Q: The target is a bacterial universal stress protein: MSFQRILIAVDDDPIAAHAADVGIGLARSLQAQVALVHSIDPSPIFTPESGVEATELALRAAQEGARLMADFRAKLPAESHVLQFIPQGAPGDEIVRAAKEWEADLIVVGSHGRRGLTRTLVGSVAEAVMRKSPCPILVVRAKE

The starting binder is a nanobody: EVQLVESGGGLVQAGGSLRLSCVASGIILSNNLLAWYRQPPGNERDWVATIYSGSTGYADSVKGRFTVSRDNAKNTLYLQMNSLEPEDTATYYCWDNYRVIWGQGTLVTVSS

The two are predicted to dock like this:
Amino acid sequence: MSFQRILIAVDDDPIAAHAADVGIGLARSLQAQVALVHSIDPSPIFTPESGVEATELALRAAQEGARLMADFRAKLPAESHVLQFIPQGAPGDEIVRAAKEWEADLIVVGSHGRRGLTRTLVGSVAEAVMRKSPCPILVVRAKE
Amino acid sequence: EVQLVESGGGLVQAGGSLRLSCVASGIILSNNLLAWYRQPPGNERDWVATIYSGSTGYADSVKGRFTVSRDNAKNTLYLQMNSLEPEDTATYYCWDNYRVIWGQGTLVTVSS
Repeated sequence: MSFQRILIAVDDDPIAAHAADVGIGLARSLQAQVALVHSIDPSPIFTPESGVEATELALRAAQEGARLMADFRAKLPAESHVLQFIPQGAPGDEIVRAAKEWEADLIVVGSHGRRGLTRTLVGSVAEAVMRKSPCPILVVRAKE
Repeated sequence: EVQLVESGGGLVQAGGSLRLSCVASGIILSNNLLAWYRQPPGNERDWVATIYSGSTGYADSVKGRFTVSRDNAKNTLYLQMNSLEPEDTATYYCWDNYRVIWGQGTLVTVSS
């Protein structure tokens, strides 16, 4: 059995970036298809204290996510067919949903997210994916 | 194959109206953050309108004149453009955030 459809969760923090590099390297070695997923947390988008329309905040977050995604997409050959998912929702749930939709047979995630701290072994996003994943998961720890 | 295809562009006199359509295939648009952008000749692509979760937003330059909407049954995003001005001349693109895809564009030319 080999992995053929690898879903890689990406974000702008160093652990997520390292996880993406590992996932891309693995996909290359296996000649697997790649999909990238980046979930936008809706909580900051809909705060009334911002004084900005929710739709404008949602658009700005979507534009930033697309730019981040383009940076990770650029790590793969331009001619390769790479699916991209930028859902808005709880990251763990949305990663699992994208995996189910695309029928991924491996999910690659970083051990911690942007707000991850050193005291836990696994951050909340990685833990949620581990509990709910329809397929094997590769949890990538920080470089030390 | 996932595609977004715009249509409805053309030549119109100032003060006129057009309705642009963006039909999706290979994906379902419902609940996605969707947007219209436009690229005037010789300029960069500018945001025009967004629809997300029942809410809409517009660039100041089109507010009150343009209306974005979607028809989930037809898997189609619309842009109703009224009171068109020569400055609205551009290639109009639809964009789906969820899958990070653009349409190929439809040209709108507004004559004086």

Where do they meet?

A: The binder covers a target helix carrying Thr55, Ala58, Leu59 and Ala62, a strand from Leu83 to Phe85, the following loop through Gln88, and nearby Glu101. Numbering is sequential along each chain, with no antibody scheme. All structures and outcomes here are computed predictions, untested by experiment.

Q: In CDR3, binder Tyr98 packs on target Phe85, Pro87 and Glu101, hydrogen-bonds to Glu101 and pairs backbones with Ile86. Binder Arg99 lies against Leu83 and Phe85 and salt-bridges Glu101. Would I regret ordering tyrosine 98 to phenylalanine with arginine 99 to tyrosine?

A: Probably; predicted binding gets worse. Phe98 keeps the backbone pairing and Tyr99 hydrogen-bonds to Glu101, but position 98's hydroxyl bond and the salt bridge are gone. Either loss could matter.

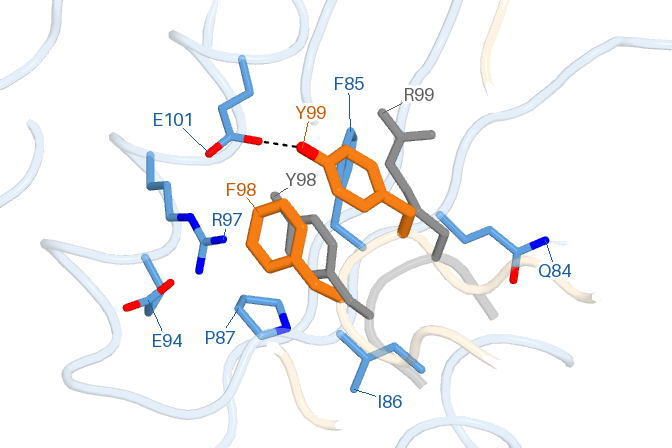
Tyrosine 98 to phenylalanine and arginine 99 to tyrosine near target Phe85 and Glu101, with old side chains gray, new ones orange and target residues blue. The close-ups each come from a single predicted structure, whose polar contacts are dashed; the text follows the consensus of the predictions, so the two can differ.

Q: Binder Leu33, in CDR1, rests on target Ala58, Leu59 and Ala62. Does leucine 33 to tyrosine, with tyrosine 98 to phenylalanine, tighten or loosen the modelled complex?

A: It loosens it greatly, leaving no reliable pose. Phe98 allowed a pose in the previous round, so I suspect Tyr33 crowds the helix.

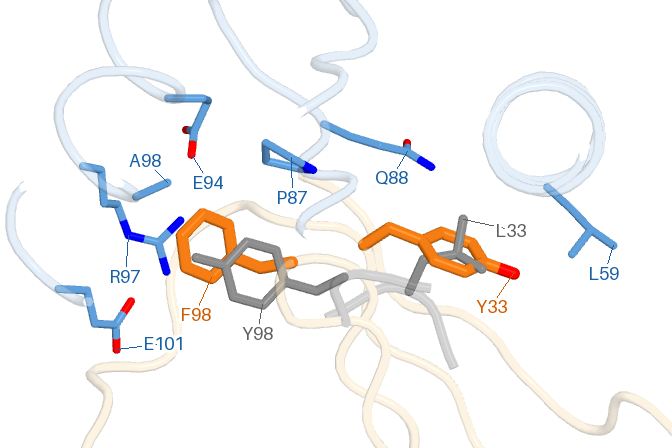
Leucine 33 to tyrosine and tyrosine 98 to phenylalanine, with target Leu59, Pro87 and Glu101.

Q: Take leucine 33 to valine, at that helix contact, with serine 53 to aspartate, a CDR2 position making no steady contact. Does the variant hold on as well?

A: Yes, and even better in the prediction, so it becomes the parent, the design later mutations build on. Val33 touches target Ala58 and Ala62, while Asp53 makes no lasting contact. A shorter side chain may fit the helix better, but the two mutations share the credit.

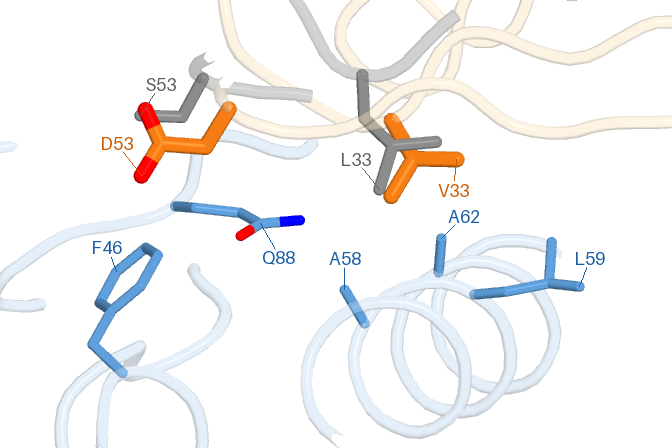
Leucine 33 to valine and serine 53 to aspartate, with target Ala58, Leu59 and Ala62.

Q: Binder Tyr52, in CDR2, now packs on target Phe46, Ala58 and Gln88 and hydrogen-bonds to Gln88. Would I regret tyrosine 52 to methionine?

A: Probably; predicted binding drops. Met52 keeps only Ala58, and binder Val33 loses its packing on the helix. A flexible chain seems a poor substitute for a broad ring that can hydrogen-bond.

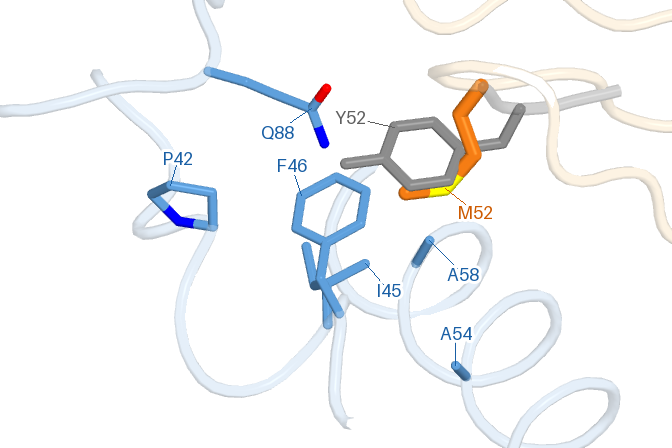
Tyrosine 52 to methionine, with target Phe46, Ala58 and Gln88.

Q: Binder Ser55 grazes target Gly51 and Thr55, and Tyr98 still bonds to Ile86 and Glu101. What do serine 55 to threonine and tyrosine 98 to tryptophan do to the modelled complex?

A: They loosen it severely, and no dependable arrangement emerges. Tryptophan may be too wide for Tyr98's place, though Thr55 on the binder could contribute.

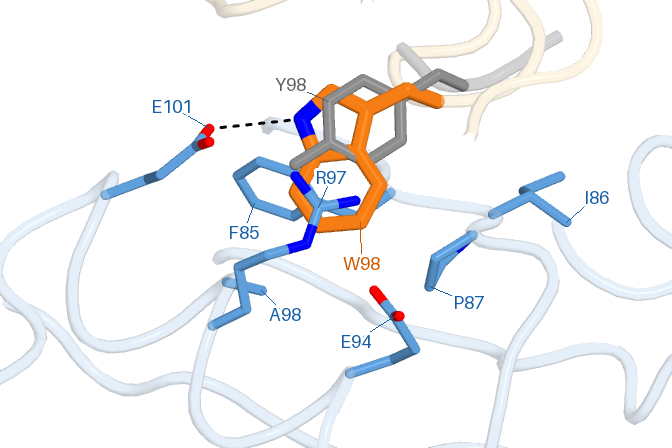
Tyrosine 98 to tryptophan, with target Phe85, Pro87 and Glu101.

Q: With tyrosine 98 to valine alone, replacing the ring on target Phe85 and Pro87, does the binder hold as well?

A: No, it is predicted to hold far less well, with no trustworthy pose. Valine presumably can neither cover that surface nor reach Glu101.

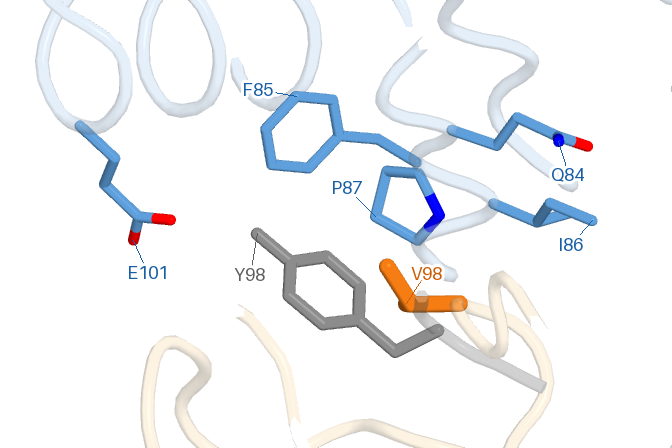
Tyrosine 98 to valine, with target Phe85, Pro87 and Glu101.

Q: Binder Tyr52 meets target Phe46, Ala58 and Gln88, while Ser55 only skims the surface. Would I regret tyrosine 52 to tryptophan with serine 55 to aspartate?

A: No, predicted binding improves, and this becomes the parent. Trp52 keeps Phe46, Ala58 and the Gln88 hydrogen bond and adds Ile45 and Ala54, while Asp55 packs on target Thr55. The larger ring plausibly covers more of this hydrophobic patch, though this round cannot separate the mutations.

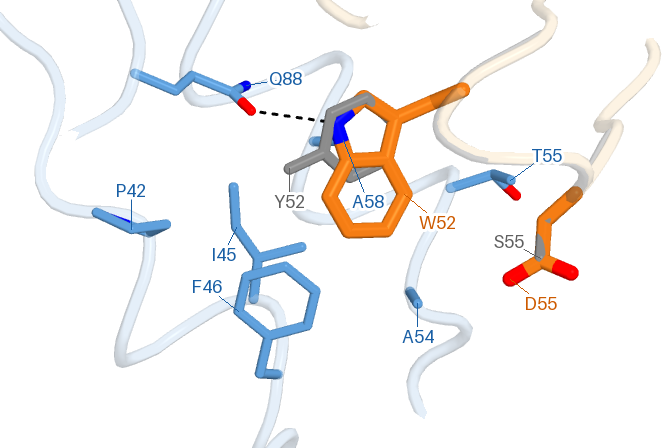
Tyrosine 52 to tryptophan and serine 55 to aspartate, with target Ile45, Phe46, Thr55 and Gln88.

Q: Binder Asn97, in CDR3, now packs on target Ala62 and hydrogen-bonds to its backbone. Does asparagine 97 to alanine tighten or loosen the model?

A: It tightens the modelled complex and is carried forward. Ala97 just brushes Ala62 and Ile86, Trp52 gains packing on Gln88, and Asp55 eases off the target. Burying a polar amide in this cramped, nonpolar spot may have cost more than its hydrogen bond returned.

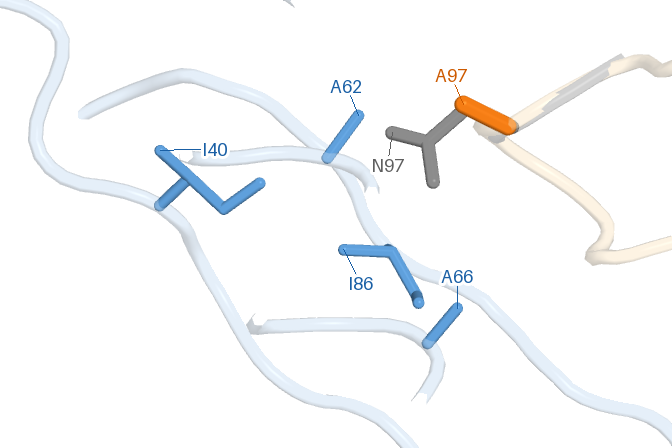
Asparagine 97 to alanine, with target Ile40, Ala62 and Ile86.

Q: Binder Asp55 now lightly touches target Ala54 and Thr55. Does the aspartate 55 to serine variant hold as well?

A: Yes, about as well in the prediction, so the parent stays. Ser55 also just grazes the helix. That suggests Trp52 drove the earlier paired gain.

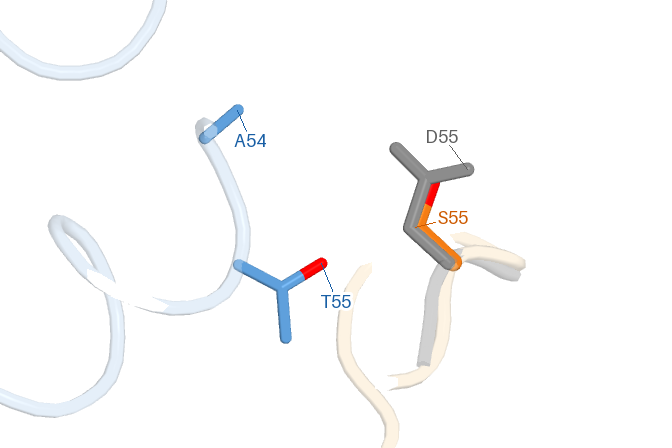
Aspartate 55 to serine, with target Ala54 and Thr55.

Q: Binder Val100 packs on target Gln84 and Ile86, near Tyr98 and its bond to Glu101. Would I regret tyrosine 98 to phenylalanine with valine 100 to tyrosine?

A: Very probably; predicted binding is far worse, and the binder finds no convincing position. Extra bulk at 100 could disturb the strand contact, but the missing hydroxyl may also count.

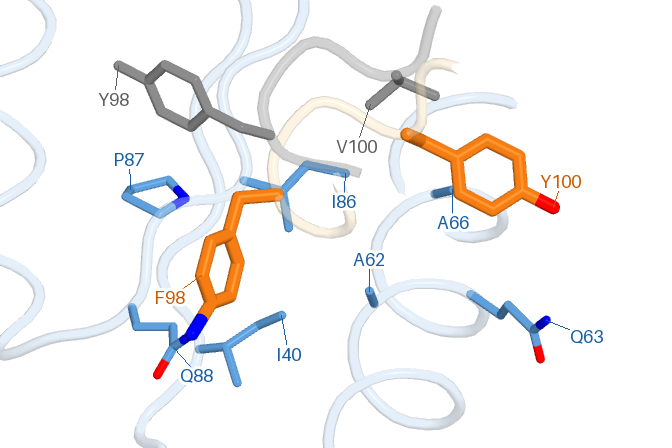
Tyrosine 98 to phenylalanine and valine 100 to tyrosine, with target Ala62, Ile86 and Pro87.

Q: Binder Gly57, in CDR2, hardly meets target Thr55. Does glycine 57 to proline tighten or loosen the predicted complex?

A: It loosens it greatly. Pro57 packs on target Thr55 and Glu56, but binder Asn32 loses its hydrogen bond and packing with Gln88, and Val33 loses Ala62. Proline's rigid ring may distort the backbone or nudge the binder out of place.

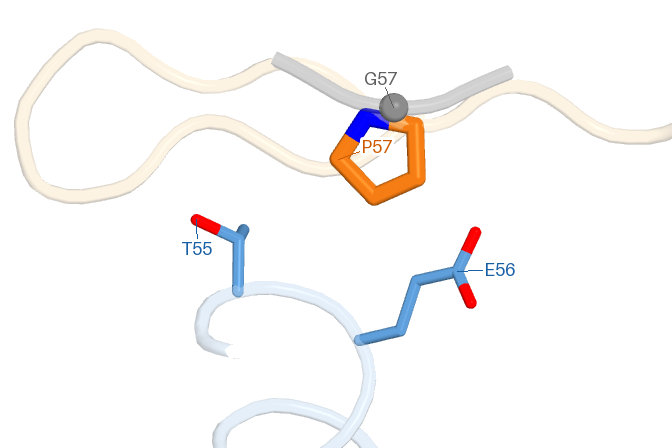
Glycine 57 to proline, with target Thr55 and Glu56.

Q: Binder Ala97 makes only glancing contact with target Ala62 and Ile86. Does alanine 97 to leucine hold as well?

A: No, the predicted hold is far weaker, without a credible pose. Since alanine also beats asparagine, space looks limiting here, even for a hydrophobic residue.

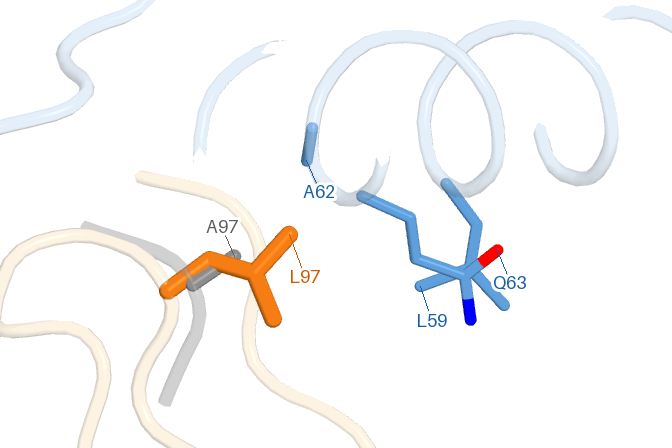
Alanine 97 to leucine, with target Leu59, Ala62 and Gln63.

Q: Binder Val33 sits on target Ala58, Leu59 and Ala62, and Tyr98 on Phe85, Ile86 and Pro87. Would I regret valine 33 to tyrosine with tyrosine 98 to phenylalanine?

A: Very likely; predicted binding falls steeply and the placement is uncertain. This pair fares as it did on the starting design, again consistent with crowding at 33.

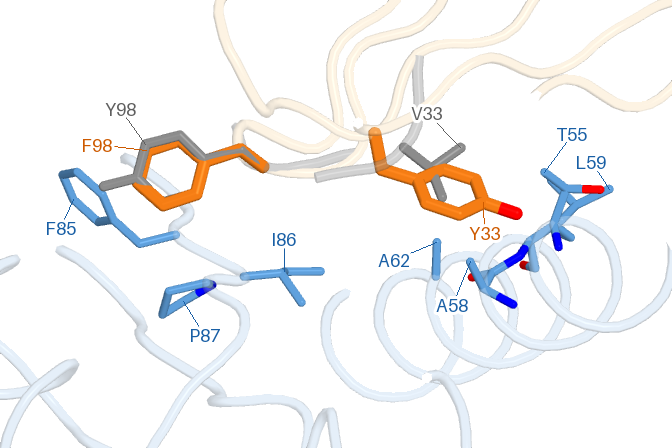
Valine 33 to tyrosine and tyrosine 98 to phenylalanine, laid onto the parent's pose, with target Ala58, Leu59, Phe85 and Pro87.

Q: Binder Arg99 now packs on target Leu83 and Phe85 and hydrogen-bonds to Gln84's backbone. Does arginine 99 to tyrosine, with valine 33 to tyrosine against the helix, tighten or loosen the model?

A: It loosens the modelled complex drastically, with no reliable pose although Tyr98 is intact. Tyr99 allowed a pose earlier, so Tyr33 is the likelier cause, though it never appears alone.

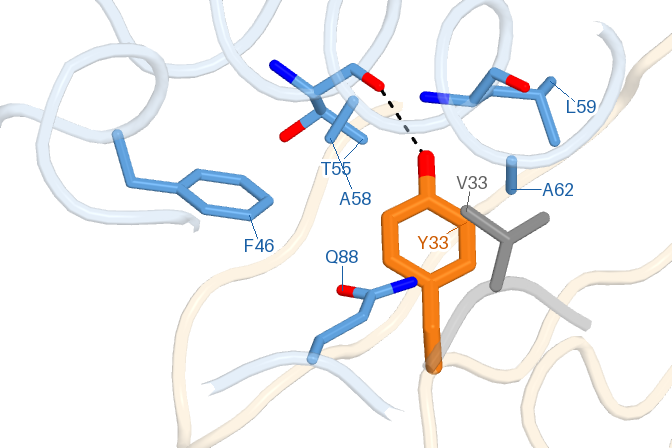
Valine 33 to tyrosine, with target Ala58, Leu59 and Ala62.

Q: Binder Val33 meets the helix, and Trp52 spans target Ile45, Phe46, Ala54, Ala58 and Gln88. With valine 33 to alanine and tryptophan 52 to tyrosine, does it hold as well?

A: No, it is predicted to hold less well. Ala33 scarcely reaches the helix. Tyr52 keeps Ala58 and the Gln88 bond and meets Thr55, but gives up Ile45, Phe46 and Ala54. Both mutations thin the packing, so either could be responsible.

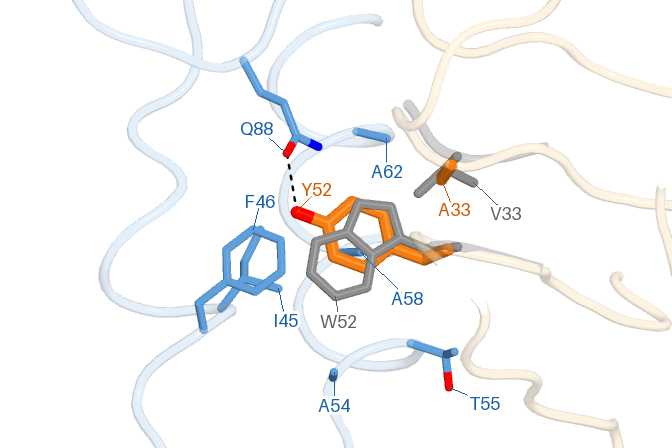
Valine 33 to alanine and tryptophan 52 to tyrosine, with target Ile45, Phe46, Ala58 and Gln88.

Q: Binder Thr56, in CDR2, brushes target Thr55. Would I regret threonine 56 to serine?

A: Not really; predicted binding is about the same, and the parent stays. Ser56 makes the same light touch, so the methyl group apparently adds little.

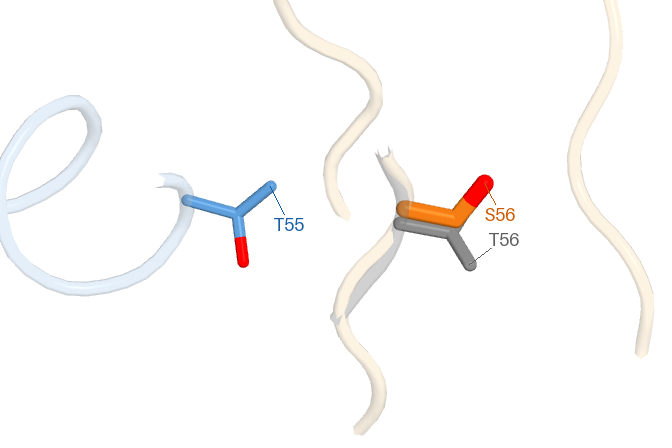
Threonine 56 to serine, with target Thr55.

Q: Binder Thr50, in CDR2, now skims target Thr55 and Leu59, while Val100 packs on Gln84 and Ile86. Does threonine 50 to valine with valine 100 to glycine tighten or loosen the model?

A: Neither; the modelled complex is about as tight, and the parent stays. Val50 packs on Thr55 and Leu59 and Trp52 gains Thr55, while Gly100 only grazes Gln84. A gain and a loss may cancel, or both may be minor.

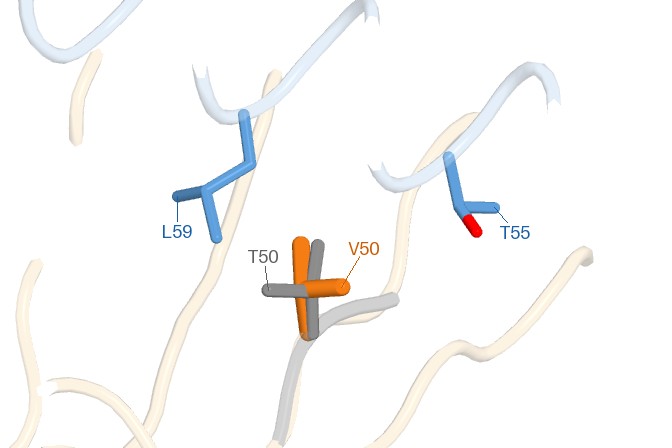
Threonine 50 to valine, with target Thr55 and Leu59.

Q: Which design comes out best?

A: The one carrying leucine 33 to valine, tyrosine 52 to tryptophan, serine 53 to aspartate, serine 55 to aspartate and asparagine 97 to alanine. It is predicted to bind far better than the start, with a confidently modelled interface.

Its sequence is: EVQLVESGGGLVQAGGSLRLSCVASGIILSNNVLAWYRQPPGNERDWVATIWDGDTGYADSVKGRFTVSRDNAKNTLYLQMNSLEPEDTATYYCWDAYRVIWGQGTLVTVSS

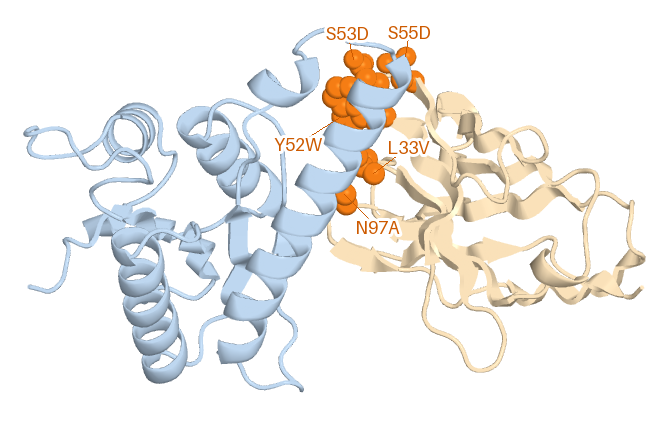
The whole final complex, target pale blue and binder pale orange, with side chains that differ from the start as orange spheres.

Q: What does this target want from a binder?

A: The predictions favor tryptophan at binder position 52, covering the target's Ile45 and Phe46 patch and hydrogen-bonding to Gln88. They favor tyrosine at 98, lying on Phe85 and Pro87, pairing backbones with Ile86 and reaching Glu101. Against the helix they favor compact nonpolar residues: alanine at 97 and probably valine at 33.

Binder Arg99 and Val100 line the target strand, Asn32 bonds to Ile86 and Gln88, and Tyr37, Trp47 and Trp95 meet the helix, though none is varied alone. Positions 55 and 56 tolerate the small polar swaps tried singly.

The predictions disfavor methionine at 52, proline at 57, leucine at 97 and valine at 98. On paired evidence only, they also argue against tyrosine at 33 or 100 and other aromatics at 98.